# Designing a nanobody against a Thermicanus diphosphokinase

The target is 2-amino-4-hydroxy-6-hydroxymethyldihydropteridine diphosphokinase from Thermicanus.

Target sequence: MDEAGEKVYISFGSNQGDRLGCLGKGLLLLNLHREISISRISSVYETDPVGYLEQPLFYNMVAEARTTLSPQALLSFLLEVERKLGRVRIMKNGPRTLDLDLLLYGDRLIREENLFVPHPRLHERAFVIVPLWELEPTLLLPHLGKSVDEIKNEIGEAGVRRVPLL

Starting nanobody, numbered sequentially along the chain: QVQLVETGGGLVQPGGSLRLSCAASGFKFNILGIGWARQVPGKGLEWVSYIDGGGGTDYQDSVKGRFTISRDNAKSTVYLQMNSLKPEDTAVYYCATLSFNLETRELSQSWGQGTQVTVSS

Predicted starting complex, target first:
Amino acid sequence: MDEAGEKVYISFGSNQGDRLGCLGKGLLLLNLHREISISRISSVYETDPVGYLEQPLFYNMVAEARTTLSPQALLSFLLEVERKLGRVRIMKNGPRTLDLDLLLYGDRLIREENLFVPHPRLHERAFVIVPLWELEPTLLLPHLGKSVDEIKNEIGEAGVRRVPLL
Amino acid sequence: QVQLVETGGGLVQPGGSLRLSCAASGFKFNILGIGWARQVPGKGLEWVSYIDGGGGTDYQDSVKGRFTISRDNAKSTVYLQMNSLKPEDTAVYYCATLSFNLETRELSQSWGQGTQVTVSS
Repeated sequence: MDEAGEKVYISFGSNQGDRLGCLGKGLLLLNLHREISISRISSVYETDPVGYLEQPLFYNMVAEARTTLSPQALLSFLLEVERKLGRVRIMKNGPRTLDLDLLLYGDRLIREENLFVPHPRLHERAFVIVPLWELEPTLLLPHLGKSVDEIKNEIGEAGVRRVPLL
Repeated sequence: QVQLVETGGGLVQPGGSLRLSCAASGFKFNILGIGWARQVPGKGLEWVSYIDGGGGTDYQDSVKGRFTISRDNAKSTVYLQMNSLKPEDTAVYYCATLSFNLETRELSQSWGQGTQVTVSS
């Protein structure tokens, strides 16, 4: 349908408040942007926190989208969405948090001030690799020359569980 | 399939109120919730308000305190109560949700046909 623009992958994460609701709001807000079209989403995965054990478990997912925004403009918009959803704090619903990360922008390697795509440690993060594998196991990670399937086989799925809600 | 039909638009003076309704079907795919967006003349489409499957609500800053989104599960209807309306609220209002195919993981937006709200003296 819309074949203009670059194919991108965006990681969603939430571990506060209505986690699923926050992911849904993020999806809606991104898809309302004229230059962003989300085409697919992974399952939602419940994932263990890294480091501090006393924080709530995360919900993580990955979205595949197309965009005509530059990488910098896309990042700016993702930060705007995070700020908007994370800044709404009401007592009865508690704090809300949404983390949005630009994982891949076409096959490009981007190393600029405050923008590293793919993230240099992407391949170490099961909570990103597993959902990405679900969407596109043959996808080649440009910074490593390996497929997502190869990386998933190397790092495993420890601490990552598919949520059967979707 | 999710189907959405909006009603309740019209012409109102500044400071007035309107209540928009969005009749929805196909709730099985609507665990991500239902929201309202508006097409403002001369501007793009912008988000207005959102209610998720668990009943949590959120609002764009410019309408916070004036607009209230709610849901009546018995009627399969989502409402947007709009109070203290301003000329800049003039827009075509759409309800929208995300439709999702479990087998292909494909996501698409489902939109209603829209209802015109005009705030003018």

All structures and binding effects described here are computed, and none has been measured.

## Contacts from CDR2 and CDR3

The binder's Y50, in CDR2, packs against the target's K25 and L28. With a lysine so close, what does Y50E do?

Result: Predicted binding is much weaker, and the variant has no reliable pose. A possible salt bridge apparently cannot replace the aromatic ring's packing.

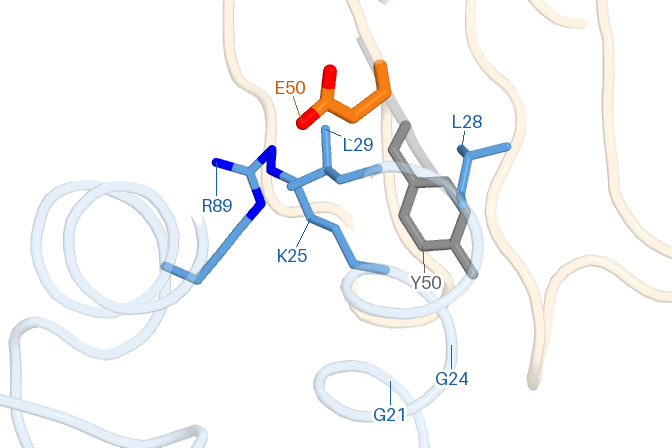
Y50E near the target's G21, K25 and L28, with the old side chain in gray, the new one in orange and target residues in blue. Each close-up shows one of several predicted models, with close polar atoms joined by dashes; the text goes by what most predictions agree on, which may be fewer bonds.

In CDR3, the binder's E106 only grazes the target's S39 and R40. What happens when E106D shortens it but keeps the charge?

Result: Predicted affinity decreases sharply, and the binder's placement becomes uncertain. Such faint contacts do not explain so large a loss.

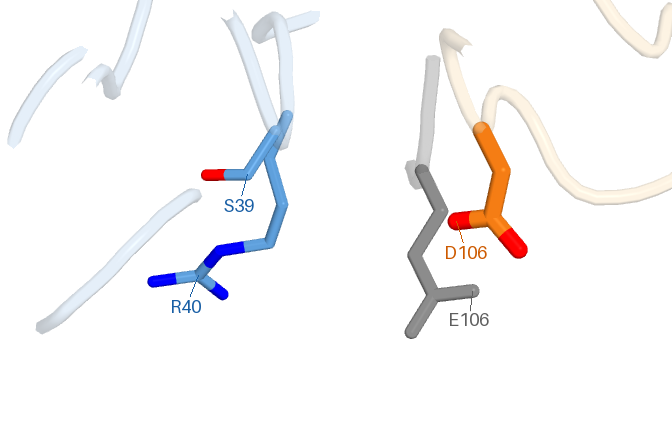
E106D beside the target's S39 and R40.

Next door, the binder's R105 forms a salt bridge with the target's E134, hydrogen bonds to I41, S42 and S43, and packs on S43 and L135, though it lies near the like-charged R162. How does R105Y fare?

Result: It is predicted to destabilize the complex greatly, leaving no dependable pose. Tyrosine probably cannot reproduce arginine's network of polar contacts.

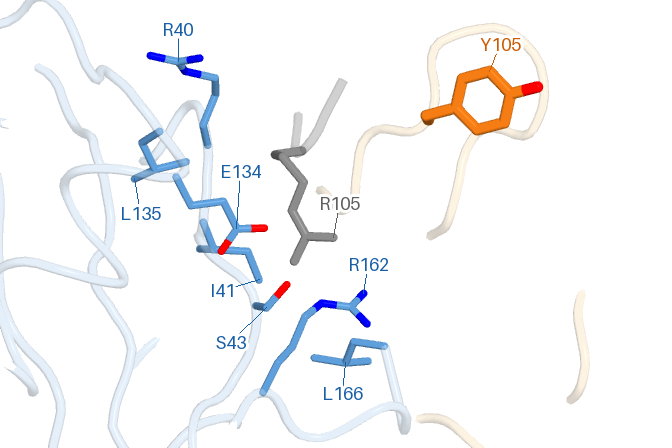
R105Y laid onto the earlier design's pose, with the target's I41, S43, E134, L135 and R162.

The binder's D52, in CDR2, rests on the target's G21 and sits close to another acid, the target's D18. What follows when D52P removes its charge?

Result: The substitution is predicted to impair binding severely, and no clear pose emerges. Proline restricts the backbone and cannot donate a hydrogen bond, which may outweigh any relief from repulsion.

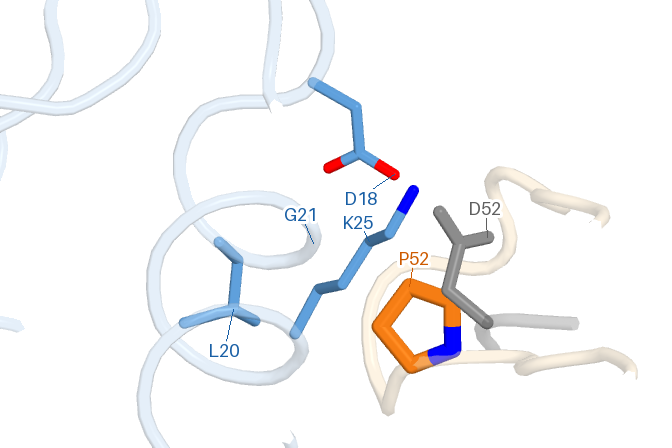
D52P near the target's D18 and G21.

Y50D puts a shorter acid in place of the binder's ring on target residues K25 and L28. How does that compare with tyrosine?

Result: Predicted affinity decreases steeply, with no trustworthy pose. The two acids together suggest that this position needs a broad packing surface more than a negative charge.

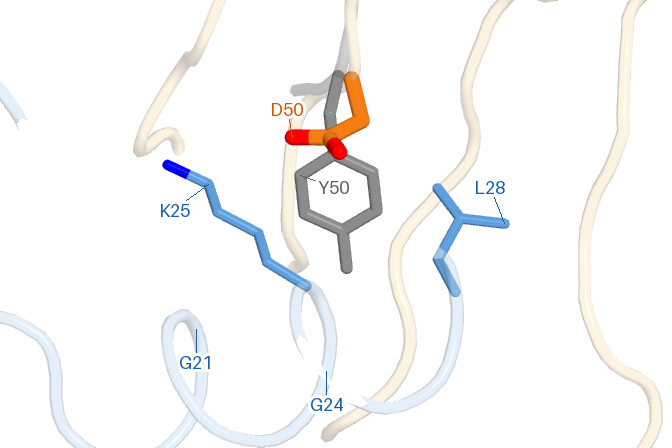
Y50D with the target's G21, G24, K25 and L28.

E106Q keeps the length of the binder's glutamate, at the edge of target residues S39 and R40, and removes its charge. What is the effect?

Result: Predicted binding is far weaker, and the pose is unresolved. Both length and charge may matter, although the contacts do not show why.

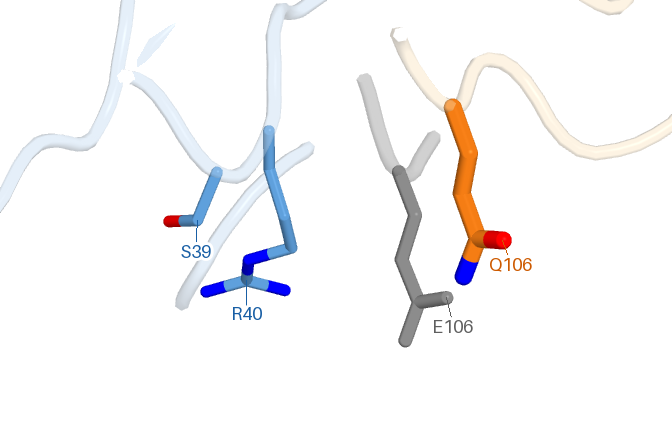
E106Q beside the target's S39 and R40.

## Along the target's helix from L20 to L32

The binder's L32, in CDR1, makes only glancing contact with the target's G24 and L27. What does the larger side chain of L32F do here?

Result: It is predicted to impair binding, and the binder is not placed with confidence. Light contact need not mean spare room, and a rigid ring may fit poorly.

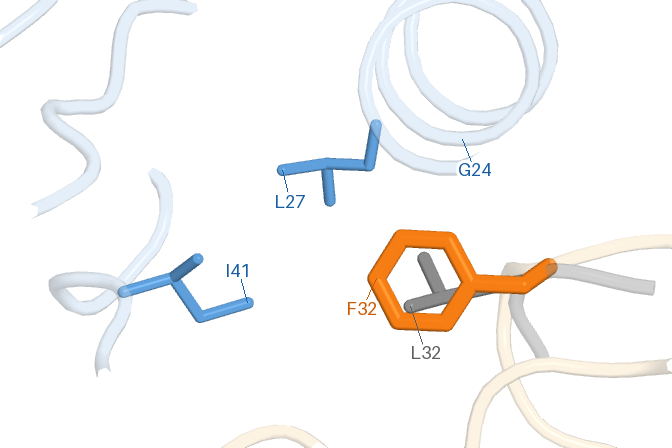
L32F near the target's G24, L27 and I41.

D52R reverses the charge of the binder's aspartate, which lies against the target's G21 and near D18. How does the complex respond?

Result: The substitution is predicted to destabilize it greatly, and no reliable pose is found. Arginine may be too bulky for a position so close to the helix, despite its complementary charge.

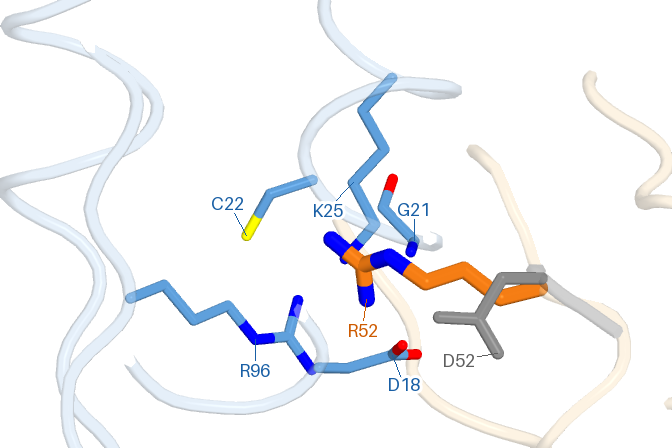
D52R laid onto the earlier design's pose, with the target's D18, G21 and K25.

L32Y replaces the binder's leucine, which brushes target residues G24 and L27, with a ring bearing a hydroxyl. What comes of it?

Result: Predicted affinity decreases sharply, with no settled pose. Both aromatics probably crowd the site, and tyrosine may also bury a polar group without a partner.

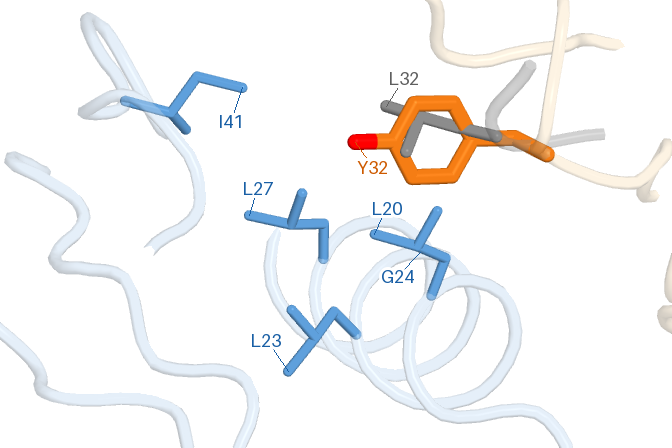
L32Y near the target's L20, G24, L27 and I41.

In CDR3, the binder's L98 packs on the target's L27. What happens with L98K, which is longer and charged?

Result: Predicted binding is much weaker, and the pose is uncertain. Placing a charge against this hydrophobic surface probably carries a heavy cost for shedding water.

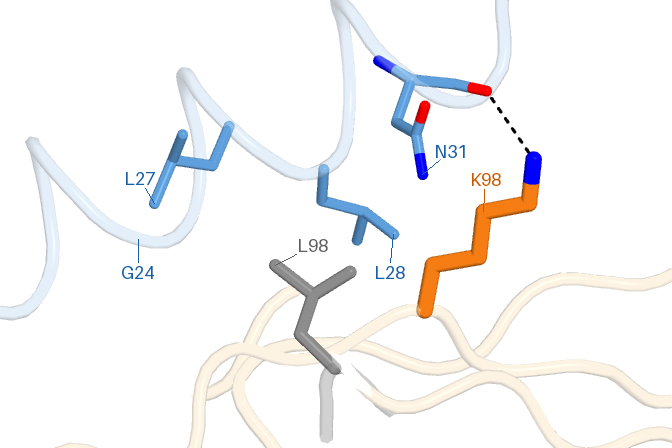
L98K with the target's L27, L28 and N31.

## The CDR3 loop and its base

E106G removes the binder side chain that skims the target's S39 and R40. How does the design fare without it?

Result: The substitution is predicted to impair binding, though less than aspartate or glutamine, and again gives no dependable pose. Glutamate might help shape the loop, but the contacts leave its role unexplained. The starting nanobody remains the best design so far.

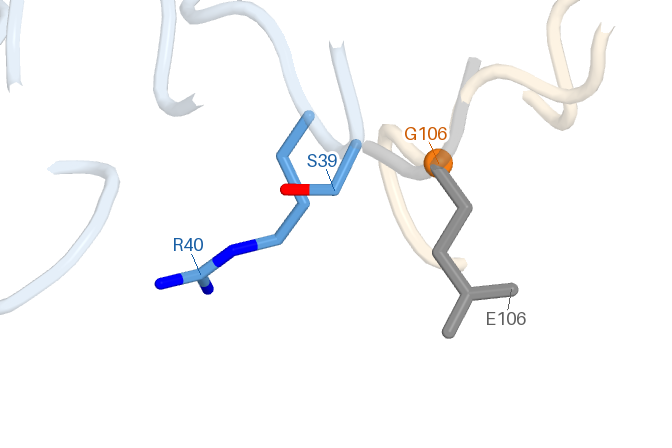
E106G beside the target's S39 and R40.

At the base of CDR3, the binder's A96 has no consistent contact with the target. What does A96M change?

Result: Predicted affinity increases, and A96M is carried forward. M96 packs on the target's L28, while the binder's R105 stops packing on S43. The flexible, nonpolar methionine probably reaches a surface that alanine is too short to cover.

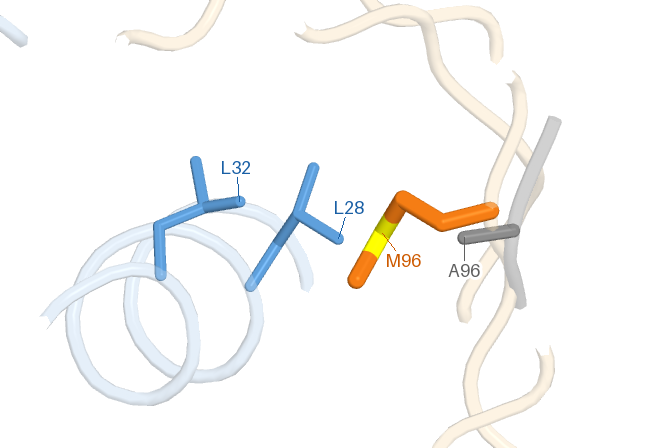
A96M near the target's L28 and L32.

## Around the target's D18, L20 and L27

In the best design so far, the binder's D52 still lies near the like-charged target residue D18. What does D52S do?

Result: It is predicted to improve binding greatly, and it joins A96M. S52 hydrogen bonds to D18. The binder's Y50 now packs on the target's G21 and hydrogen bonds to its backbone, while the binder's W47 gains the target's K25 and loses its L32. The binder's L102 also loses contact with L166, and its Q109 loses a hydrogen bond to the backbone of N31.

Serine probably turns repulsion into attraction without arginine's bulk or proline's rigidity.

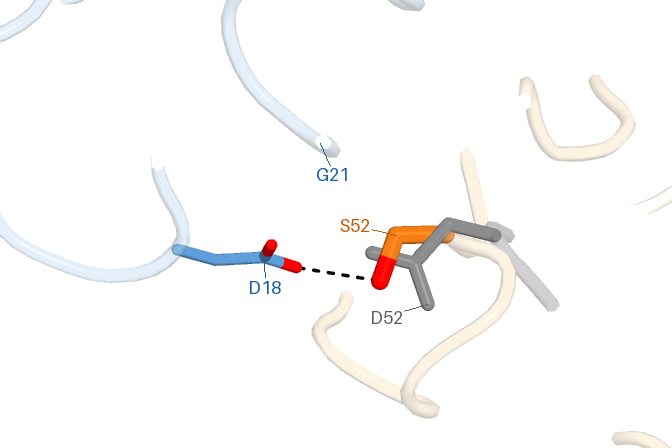
D52S with the target's D18 and G21.

The binder's L98 now packs on both L27 and L28 of the target. What is the effect of L98V, which is nonpolar but shorter?

Result: Predicted binding is far weaker than for the best design so far. V98 keeps L28 but loses L27, and the binder's L45 no longer packs on the target's L32. Taken with the lysine trial, this suggests a need for both hydrophobicity and reach.

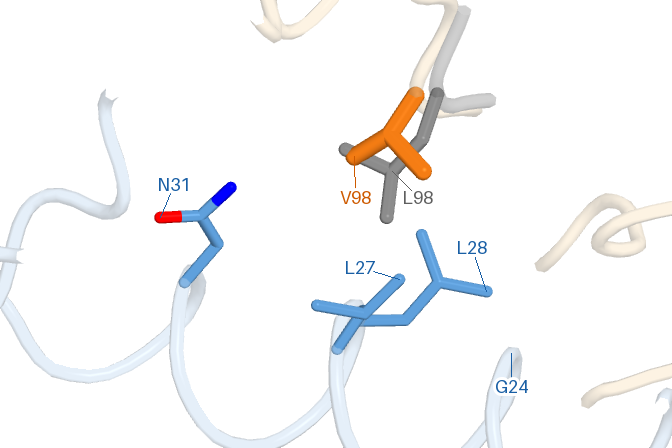
L98V with the target's L27 and L28.

In CDR1, the binder's I31 packs on the target's L20 and L166. How does the unbranched side chain of I31M compare?

Result: Predicted affinity is essentially unchanged, and the design keeps isoleucine. M31 touches the same two leucines, so this spot seems to accept either nonpolar shape.

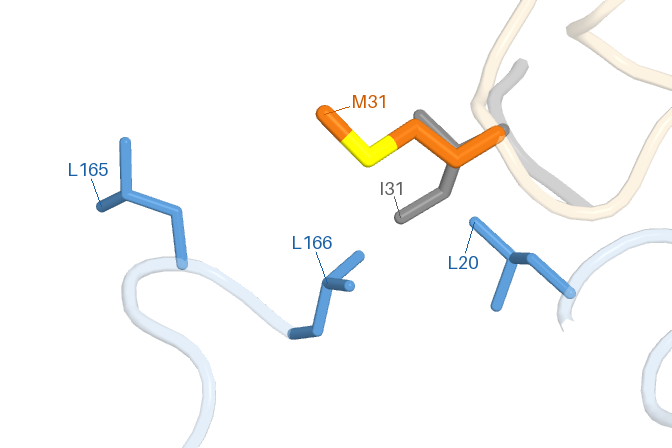
I31M with the target's L20, L165 and L166.

The binder's G56, in CDR2, hardly touches the target's D18. What happens when G56S gives it a side chain?

Result: The substitution is predicted to stabilize the complex, and it is kept. S56 packs on D18 and hydrogen bonds to it. The binder's W47 regains the target's L32, while the binder's I31 and M96 lose the target's L20 and L32, respectively. A second small donor for the aspartate is the likely source of the gain.

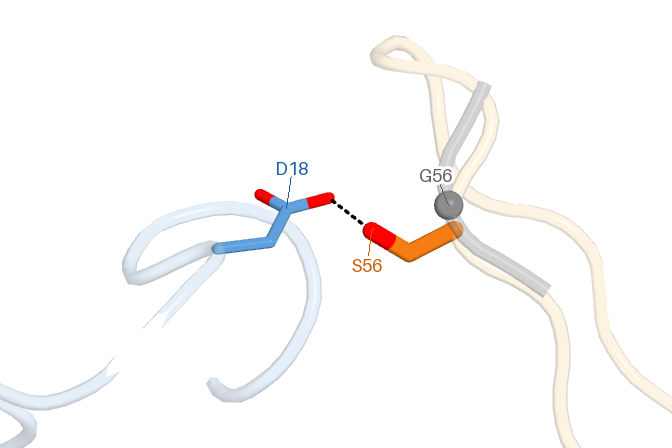
G56S beside the target's D18.

## The complete interface

The best design overall carries D52S, G56S and A96M. Its predicted binding is much stronger than that of the starting nanobody, and its interface is modelled with confidence.

Final sequence: QVQLVETGGGLVQPGGSLRLSCAASGFKFNILGIGWARQVPGKGLEWVSYISGGGSTDYQDSVKGRFTISRDNAKSTVYLQMNSLKPEDTAVYYCMTLSFNLETRELSQSWGQGTQVTVSS

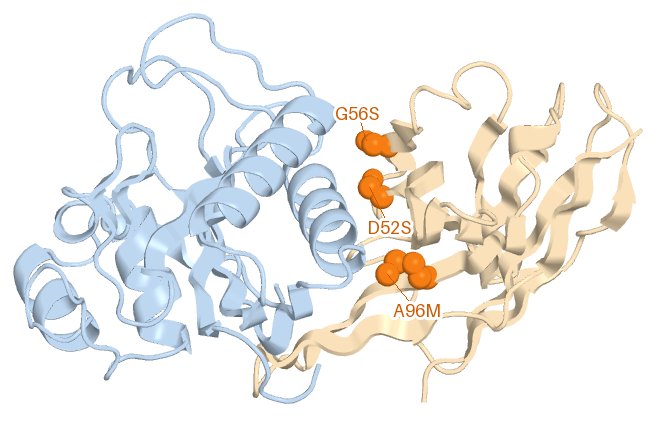
The final complex, with the target in pale blue, the binder in pale orange and the side chains that differ from the start as orange spheres.

What does this target want from a binder? Along its helix, the predictions favor close, largely nonpolar packing. The binder's Y50 lays a ring across the target's G24, K25 and L28, M96 reaches L28, and L98 spans L27 and L28. The binder's L32 also rests on L27, its framework residues W47 and W111 cover the target's L32, and its D58 forms a salt bridge with K25. Beside the target's D18, the predictions favor small, neutral hydrogen bond donors, with serine at binder positions 52 and 56.

Along the target's strand, the binder's R105 and L107 pair backbone to backbone with I41 and S39, while F100 and L107 pack on I41. The predictions favor keeping R105 and E106, although the reason for the glutamate remains unclear. Binder position 31 tolerates isoleucine or methionine.

The substitutions to avoid, by these predictions, are acids at binder position 50, aromatic rings at 32, lysine or valine at 98, tyrosine at 105, and aspartate, glutamine or glycine at 106. At position 52, they disfavor proline, arginine and the original aspartate.